# Changes to a minibinder against a sunflower MATH/TRAF domain-containing protein

The target, a MATH/TRAF domain-containing protein from Helianthus annuus: MVEYEQPIPHCVVYFNLKRDVCASLSPSGMVKSEAFNLGSHRDHWFCLVARCNTDCFGLYLGMLDDDQRPLSVRFAFEYEFAAMSKRTNEFVSRRKGLCTFSYKWAIGIHNMFAIPWTSFIGEDSVYFVDGVLHLRAELTQLS

The starting minibinder, 73 residues long: MLQYVEDTYFYKFKEGAGERAIKEIREEMRDTIEFLKSYNPNIKVTLTIKPIKDEKGELIAANVTLRVDYLNQ

The two are predicted to dock like this:
């Protein structure tokens, strides 16, 4: 255990949604990813949540727990949300930030693509590549 | 809907401790893999350890990656 310096974990999560799943979220539905850990810290489960926020697409990172108790340890994360664009065939960053979890709650971006839902879900949307929305979250635990 | 999750760790070893450190990391990751599979049996987990040696051949660091692929059935 003292044979090495404490590493800092870096986590990359790829979350894919078919267009018809996204369309079914209108006007206020949501879909959660499977649960995942950050590194070897098995005490804390996370998921990604995609949601239709009436007229736009939101993406959120949430912590999972059995109840609503405050956390005994604060978690600080550096994060980035990105999505694949079929125009460039590259992931385009949509949000970067820092957050600290003191309670079990979700953080994210209410209008990830800064366009109306009808444009986002439309046949000409650049965000669906062969009918799939490809989302990426990069997470670095700071503490 | 998750395609995969990839956790990456860069370990710097104390002088002379590299072989023991690799052994401890592998054992810890084995325990983590068993835990993850007990939580969600529909995954494939791949552990990759890439050691880094100095000019004398001493183990001084490692890049350790734990990749979880989700098997949607």
């Amino acid at each position: 255990m003292v044979e090495y310096e404490q590493p800092i974990p870096h986590c990359v999560v790829y979350f894919n949604l078919k267009r018809d799943v996204c369309a079914s979220l209108s006007p206020s539905g949501m879909v959660k990813s499977e649960a995942f850990n950050l590194g070897s810290h098995r005490d804390h489960w996370f998921c990604l949540v995609a949601r239709c926020n009436t007229d736009c697409f939101g993406l959120y990172l949430g912590m999972l727990d059995d109840d609503q108790r405050p956390l005994s340890v604060r978690f600080a994360f550096e994060y980035e949300f990105a999505a694949m664009s079929k125009r460039t065939n590259e992931f385009v960053s949509r949000r970067k930030g820092l957050c600290t979890f003191s309670y079990k709650w979700a953080i994210g971006i209410h209008n990830m693509f800064a366009i109306p839902w009808t444009s986002f879900i439309g046949e000409d949307s650049v965000y669906f590549v062969d009918g799939v929305l490809h989302l990426r979250a990069e997470l670095t635990q700071l503490s | 809907m998750l395609q995969y999750v990839e956790d990456t760790y860069f370990y710097k070893f104390k002088e002379g401790a590299g072989e023991r450190a690799i052994k401890e990391i592998r054992e810890e990751m084995r325990d983590t893999i068993e835990f993850l599979k007990s939580y969600n049996p529909n995954i494939k987990v791949t552990l990759t350890i890439k050691p880094i040696k100095d000019e004398k051949g001493e183990l001084i660091a490692a890049n350790v990656t734990l990749r979880v692929d989700y098997l949607n059935q």

The binder's first strand pairs with the target strand running from His10 to Asn16 and continues along the target's N-terminal loop, past Pro7, Tyr4 and Glu3. Its first helix meets that loop too, along with target Ala35, Arg42 and Trp45.

Nothing here is measured: both structures and outcomes are computed predictions. Each round changes the binder and compares it with the baseline, the best design so far.

## Phenylalanine 10 to tyrosine

Binder Phe10, on the first strand, only grazes target Pro7. If tyrosine is put here, the target is predicted to find the binder much the same partner, so the baseline stays. Tyr10 brushes target Pro7 and Ile8, probably too lightly for its hydroxyl to matter.

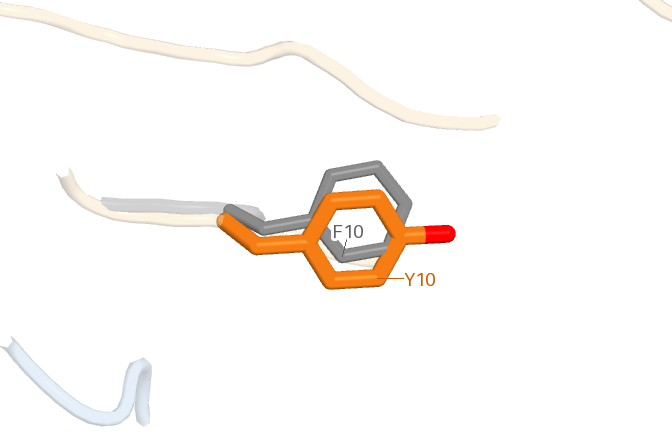
Phenylalanine 10 (gray) to tyrosine (orange), with no target residue (blue in close-ups) near enough to draw. In every panel, a dashed line is a polar contact in that particular model; some don't hold up in repeat predictions, and the text doesn't count them.

## Threonine 8 to glycine and tyrosine 70 to phenylalanine

Binder Thr8 pairs backbones with target His10. Binder Tyr70, on the third strand, rests against target Glu34 and hydrogen-bonds to the Ala35 backbone. So, this variant versus the baseline: it is predicted to bind more weakly, and is dropped. Gly8 keeps the pairing, while Phe70 keeps its packing but loses the hydrogen bond. The missing hydroxyl or glycine's flexibility could be responsible.

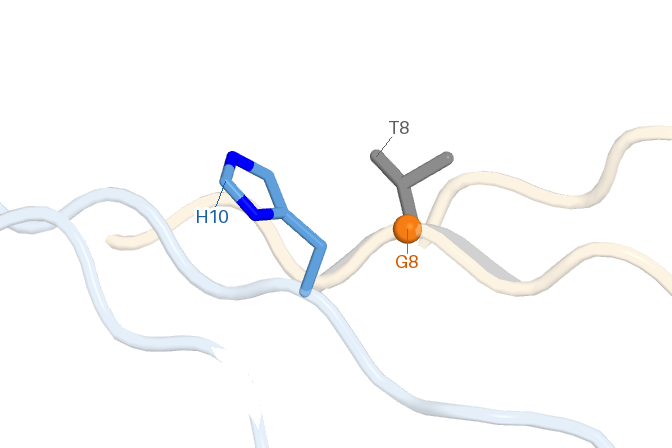
Threonine 8 to glycine, with target His10.

## Lysine 14 to histidine

Binder Lys14, in a loop, lies against target Glu3 and pairs backbones with it. What histidine does to predicted binding is leave it about as is, and lysine stays. His14 preserves these contacts and adds target Tyr4, suggesting that another polar residue can do the job.

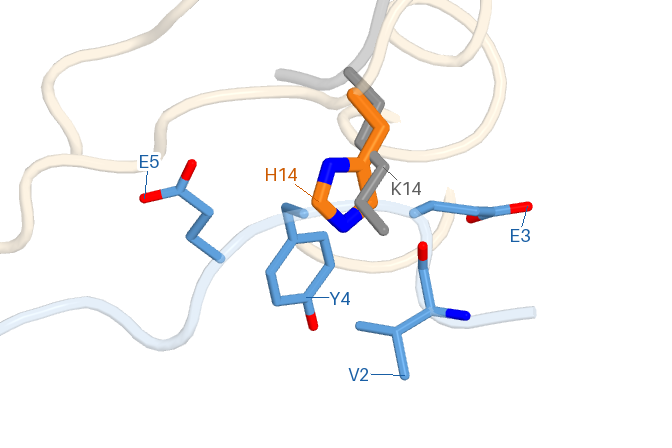
Lysine 14 to histidine, with target Val2, Glu3, Tyr4 and Glu5.

## Threonine 8 to isoleucine and tyrosine 39 to arginine

Binder Thr8 bonds to the target His10 backbone, and helix residue Tyr39 covers target Ala35 and Trp45. The variant is annotated as roughly affinity-preserving in the prediction, and is not kept. Ile8 adds packing against target His10, while Arg39 retains Trp45 but leaves Ala35, so a gain and a loss may cancel. Contacts at the binder's N-terminus also shift.

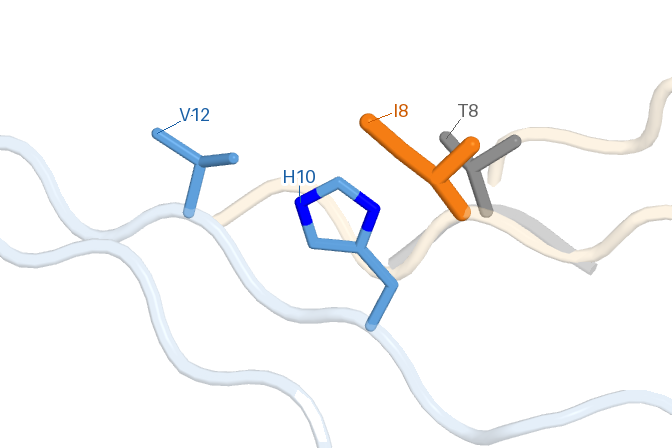
Threonine 8 to isoleucine, with target His10 and Val12.

## Threonine 8 to tyrosine

Binder Thr8 holds target His10 through its backbone alone. Looking at tyrosine here, the predicted binding verdict is favorable, and this becomes the baseline. Tyr8 keeps the pairing and lies across target His10 and Val12. The binder's N-terminus shifts much as in the previous round, which brought no net gain, so the ring's broad cover of the target strand is the likelier cause.

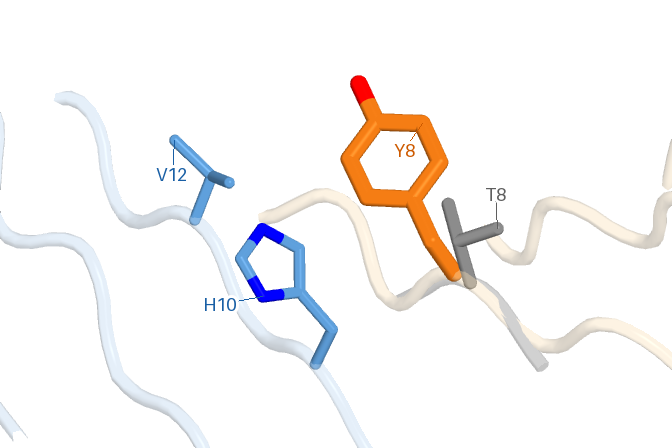
Threonine 8 to tyrosine, with target His10 and Val12.

## Phenylalanine 13 to leucine

Binder Phe13, in the loop after the first strand, now only skims target Glu3 and Tyr4. With leucine engineered in, the target is expected to find a looser partner, so phenylalanine stays. Leu13 skims the same residues, and binder Lys14 gains contact with target Tyr4. These contacts do not explain the loss.

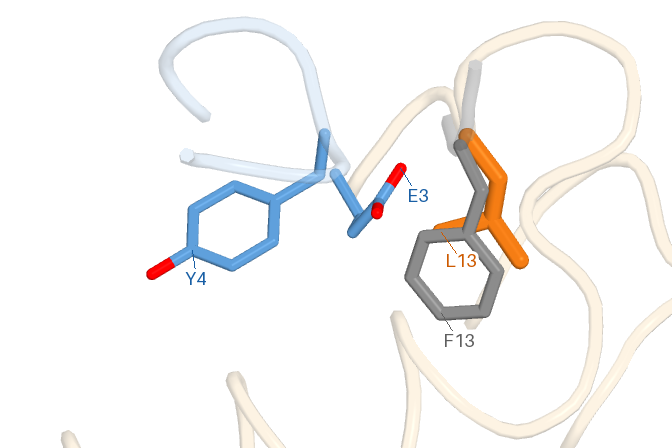
Phenylalanine 13 to leucine, with target Glu3 and Tyr4.

## Leucine 2 to isoleucine and threonine 32 to tyrosine

Near the binder's N-terminus, Leu2 pairs backbones with target Asn16; on its helix, Thr32 just reaches target Arg42. So, the double variant versus the baseline: it binds tighter in the prediction, and both changes carry forward.

Ile2 keeps the same bond. Tyr32 packs against target Gly39 and Arg42 and hydrogen-bonds to Asn37 and the Gly39 backbone. A long ring with a polar tip plausibly bridges to this target loop better than threonine, though neither change is tested alone.

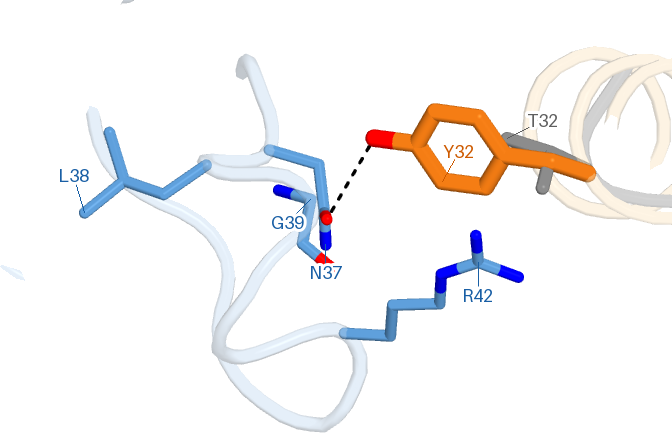
Threonine 32 to tyrosine, with target Asn37, Leu38, Gly39 and Arg42.

## Lysine 14 to leucine

Binder Lys14 still holds target Glu3 by packing and a backbone bond. What leucine does to predicted binding is weaken it greatly, and it is discarded. The variant cannot be placed reliably on the target. Since histidine is tolerated, this spot beside an acidic residue may need polarity more than a full positive charge.

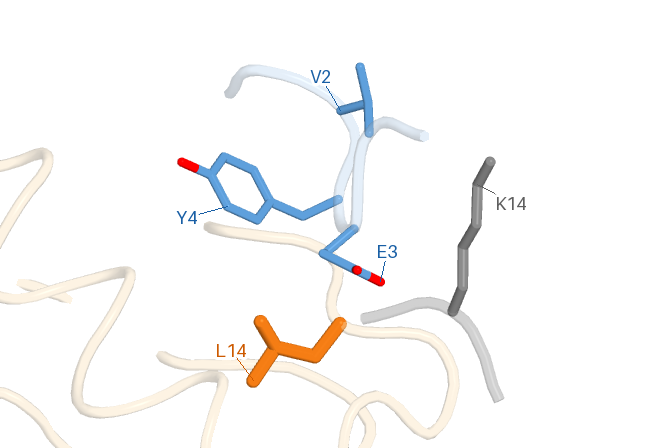
Lysine 14 to leucine, overlaid on the baseline pose, with target Val2, Glu3 and Tyr4.

## Alanine 21 to tyrosine

Binder Ala21, on the helix, sits against target Tyr4. The tyrosine variant is annotated as strongly affinity-lowering in the prediction, so alanine stays. No dependable bound arrangement emerges. A large ring probably has no room where the helix meets the target's N-terminal loop.

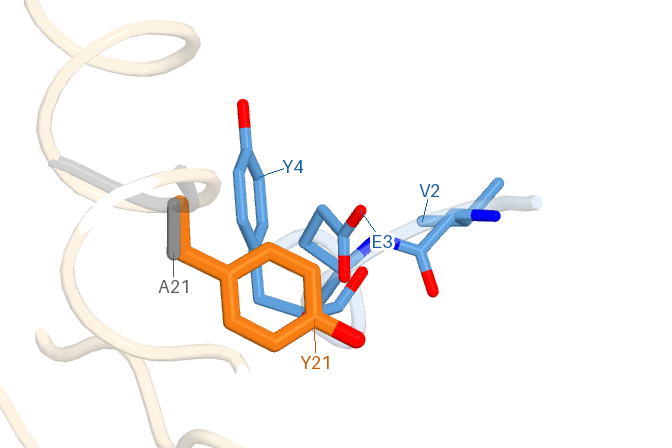
Alanine 21 to tyrosine, overlaid on the baseline pose, with target Val2, Glu3 and Tyr4.

## Aspartate 7 to asparagine

Binder Asp7, mid-strand, lightly touches target His10, Cys11 and Asn37. Looking at asparagine, the computed binding verdict is favorable, and the change joins the baseline. Asn7 packs against target Cys11 and hydrogen-bonds to the Gly39 backbone, while the binder's N-terminal contacts rearrange. An amide can donate a hydrogen bond where a carboxylate cannot, and costs less to bury, which may explain the gain.

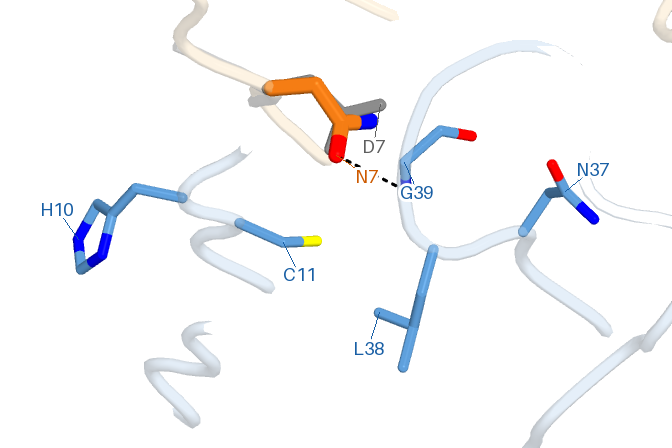
Aspartate 7 to asparagine, with target His10, Cys11, Asn37 and Gly39.

## Tyrosine 9 to glutamate and alanine 17 to leucine

Binder Tyr9, on the strand, rests on target Pro7 and Pro9, and loop residue Ala17 on target Glu3. If both changes are engineered in, the target is predicted to find a far looser partner; neither is kept.

Glu9 hydrogen-bonds to target Ser40 but leaves Pro9, Leu17 hardly meets target Glu3, and binder Lys14 loses its backbone bond there. Lost ring-on-proline packing, a crowded loop, or both could be to blame.

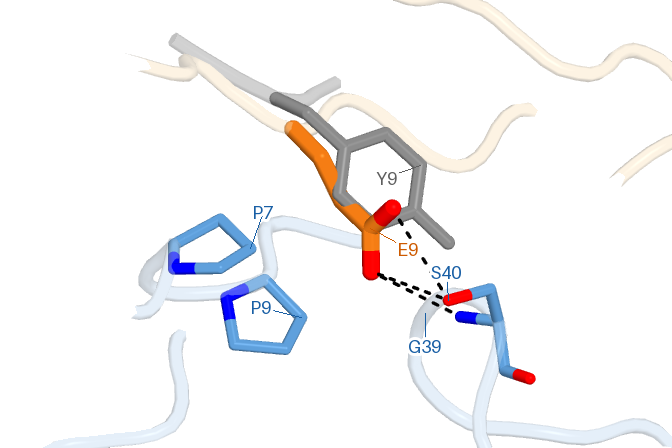
Tyrosine 9 to glutamate, with target Pro7, Pro9, Gly39 and Ser40.

## Methionine 1 to tyrosine and valine 5 to alanine

Binder Met1 pairs backbones with target Asn16, and strand residue Val5 nestles against target Val13 and Phe36. So, this variant versus the baseline: modelled binding is weaker, and the baseline stands. Tyr1 adds packing on target Asn16, but Ala5 no longer reaches Phe36. That lost hydrophobic contact is a plausible cause, though the changes are not separated.

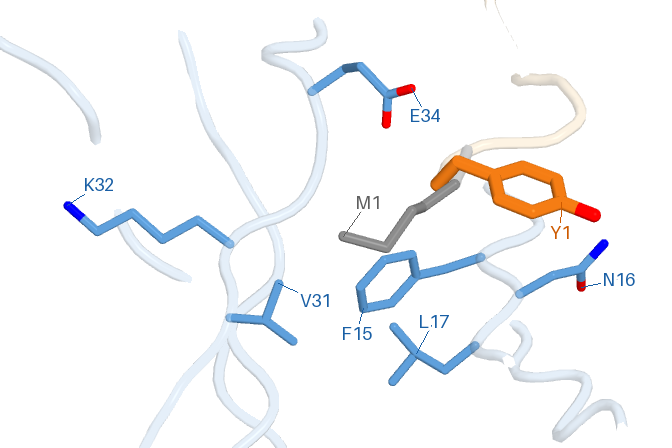
Methionine 1 to tyrosine, with target Phe15, Asn16, Leu17 and Glu34.

## Tyrosine 11 to methionine

Binder Tyr11, late in the strand, lies against target Tyr4 and Pro7. What methionine does to computed binding is leave it essentially as is, so tyrosine stays. Met11 touches the same residues, and binder Glu24 gains contact with target Met1 and Val2. Nonpolar bulk seems to suffice without a ring.

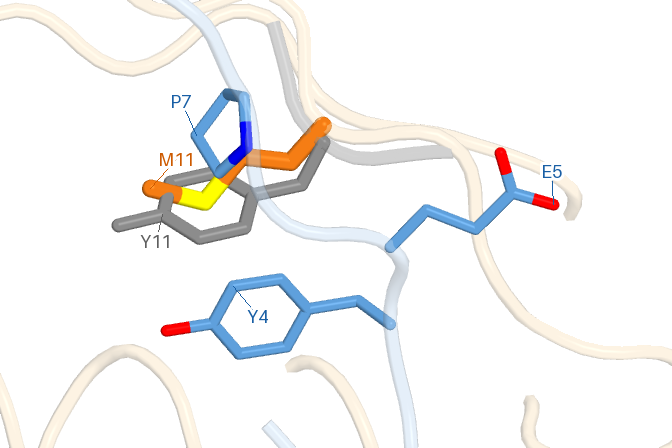
Tyrosine 11 to methionine, with target Tyr4, Glu5 and Pro7.

## Glutamate 6 to alanine

Binder Glu6, on the strand, pairs backbones with target Val12. The alanine variant is annotated as sharply affinity-lowering in the prediction, and is set aside. Its position on the target is uncertain. Alanine could make the same backbone bond, so the contacts offer no explanation, though its low preference for strands may contribute.

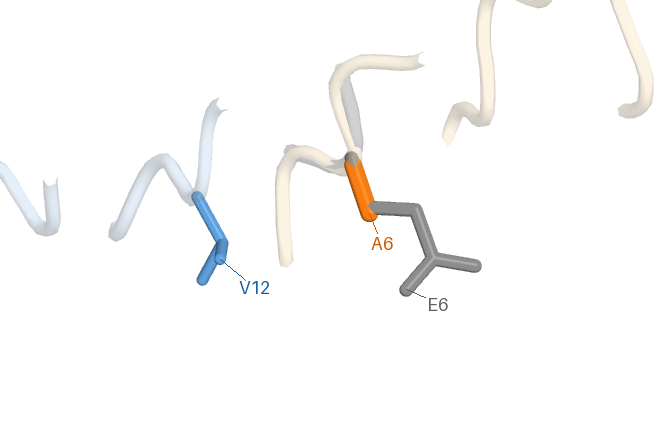
Glutamate 6 to alanine, overlaid on the baseline pose, with target Val12.

## Tyrosine 9 to arginine and alanine 21 to isoleucine

Binder Tyr9 covers target Pro7 and Pro9, while Ala21 now only brushes target Glu3 and Tyr4. Looking at this pair, the predicted binding verdict is very unfavorable, and the baseline holds. No trustworthy complex results. Both positions figure in earlier large losses, so either removing the ring at 9 or adding bulk at 21 could be enough.

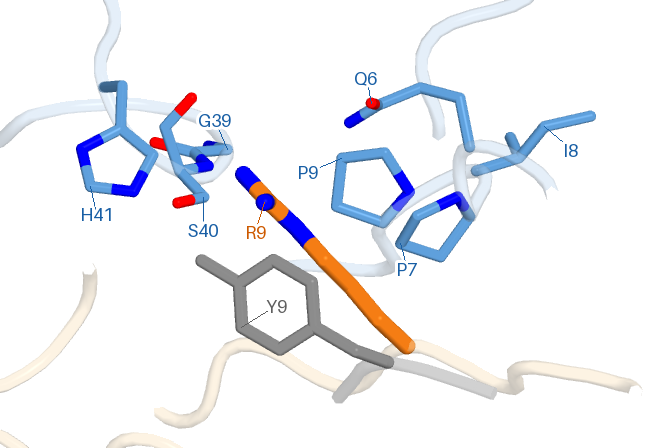
Tyrosine 9 to arginine, overlaid on the baseline pose, with target Pro7, Pro9, Gly39 and Ser40.

## Arginine 20 to lysine

Binder Arg20, on the helix, packs against target Glu3 and forms a salt bridge with it. If lysine takes its place, the target is expected to find a largely unchanged partner, and arginine stays. Lys20 loses the bridge and merely grazes target Met1, suggesting that this charge pair contributes little.

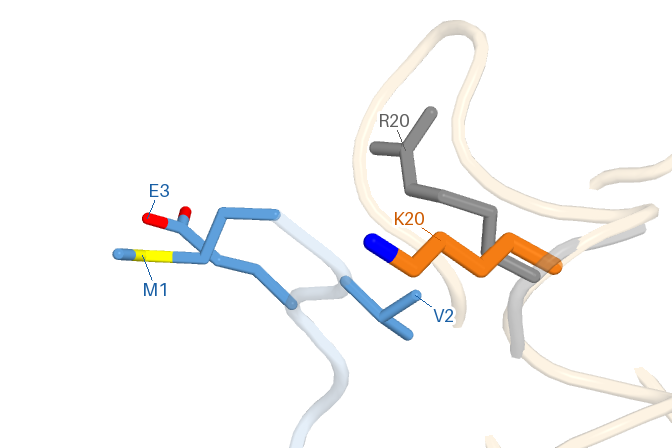
Arginine 20 to lysine, with target Met1, Val2 and Glu3.

## Tyrosine 4 to phenylalanine and alanine 17 to serine

Binder Tyr4, on the strand, packs and pairs backbones with target Tyr14, and binder Ala17 touches target Glu3. So, the variant versus the baseline: it is predicted to bind more weakly, and is dropped. Phe4 keeps its contacts, and Ser17 even adds a hydrogen bond to the target Glu3 backbone, leaving the loss unexplained.

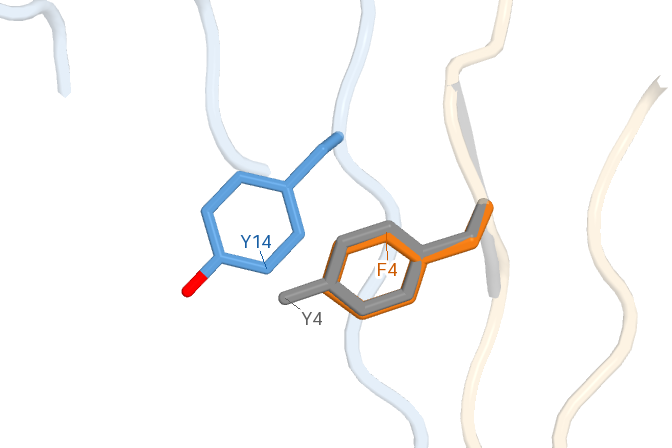
Tyrosine 4 to phenylalanine, with target Tyr14.

## Tyrosine 11 to serine

Binder Tyr11 spans target Tyr4 and Pro7. What serine does to predicted binding is weaken it severely, so tyrosine stays. Ser11 makes no lasting target contact, and the binder sits differently. Given that methionine is tolerated, the likely problem is lost nonpolar bulk.

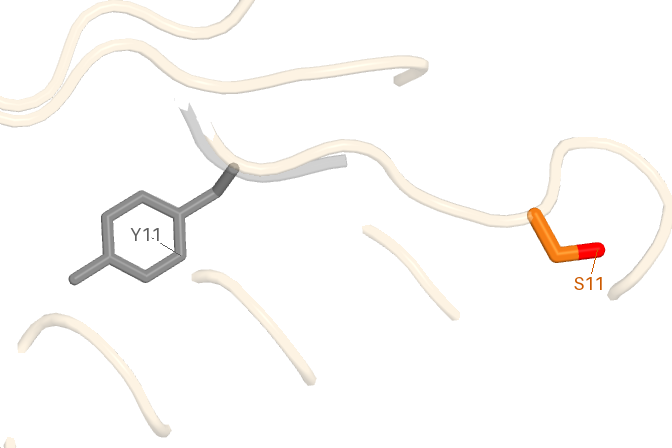
Tyrosine 11 to serine, with the baseline binder overlaid on the variant's pose and no target residue near enough to draw.

## The resulting design

The best design carries leucine 2 to isoleucine, aspartate 7 to asparagine, threonine 8 to tyrosine and threonine 32 to tyrosine. It is predicted to bind far better than the start, with a confidently modelled interface.

Its sequence: MIQYVENYYFYKFKEGAGERAIKEIREEMRDYIEFLKSYNPNIKVTLTIKPIKDEKGELIAANVTLRVDYLNQ

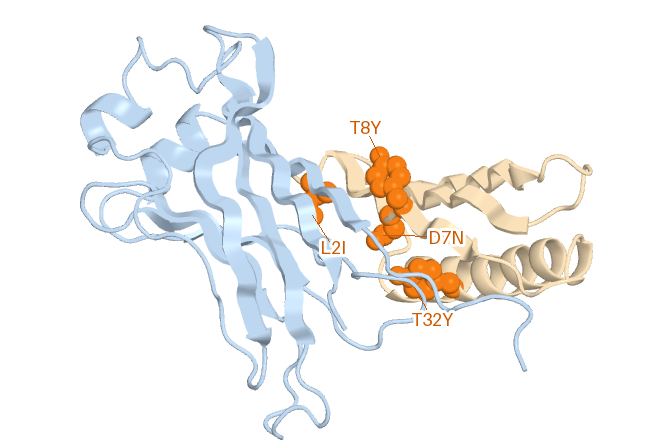
The final complex, with the target pale blue, the binder pale orange and side chains that differ from the start as orange spheres.

## What this target wants

The predictions favor a binder strand that pairs with the target's backbone from His10 to Asn16, followed by backbone bonds to target Glu5 and Glu3. On the binder, they favor asparagine at 7 to reach the target Gly39 backbone, tyrosine at 8 over target His10 and Val12, and a bulky, largely nonpolar residue at 11 against target Tyr4 and Pro7. Binder position 14 does best with a polar residue, lysine or histidine. Paired changes give less certain support for binder Val5 against target Val13 and Phe36, Tyr9 on the target prolines, Tyr32 reaching target Asn37, and Tyr70 bonding to the target Ala35 backbone.

The predictions disfavor serine at binder position 11, leucine at 14 and bulk at 21, and possibly any enlargement of Ala17. They also favor leaving binder Glu6 and Phe13 in place, although neither side chain shows much contact with the target.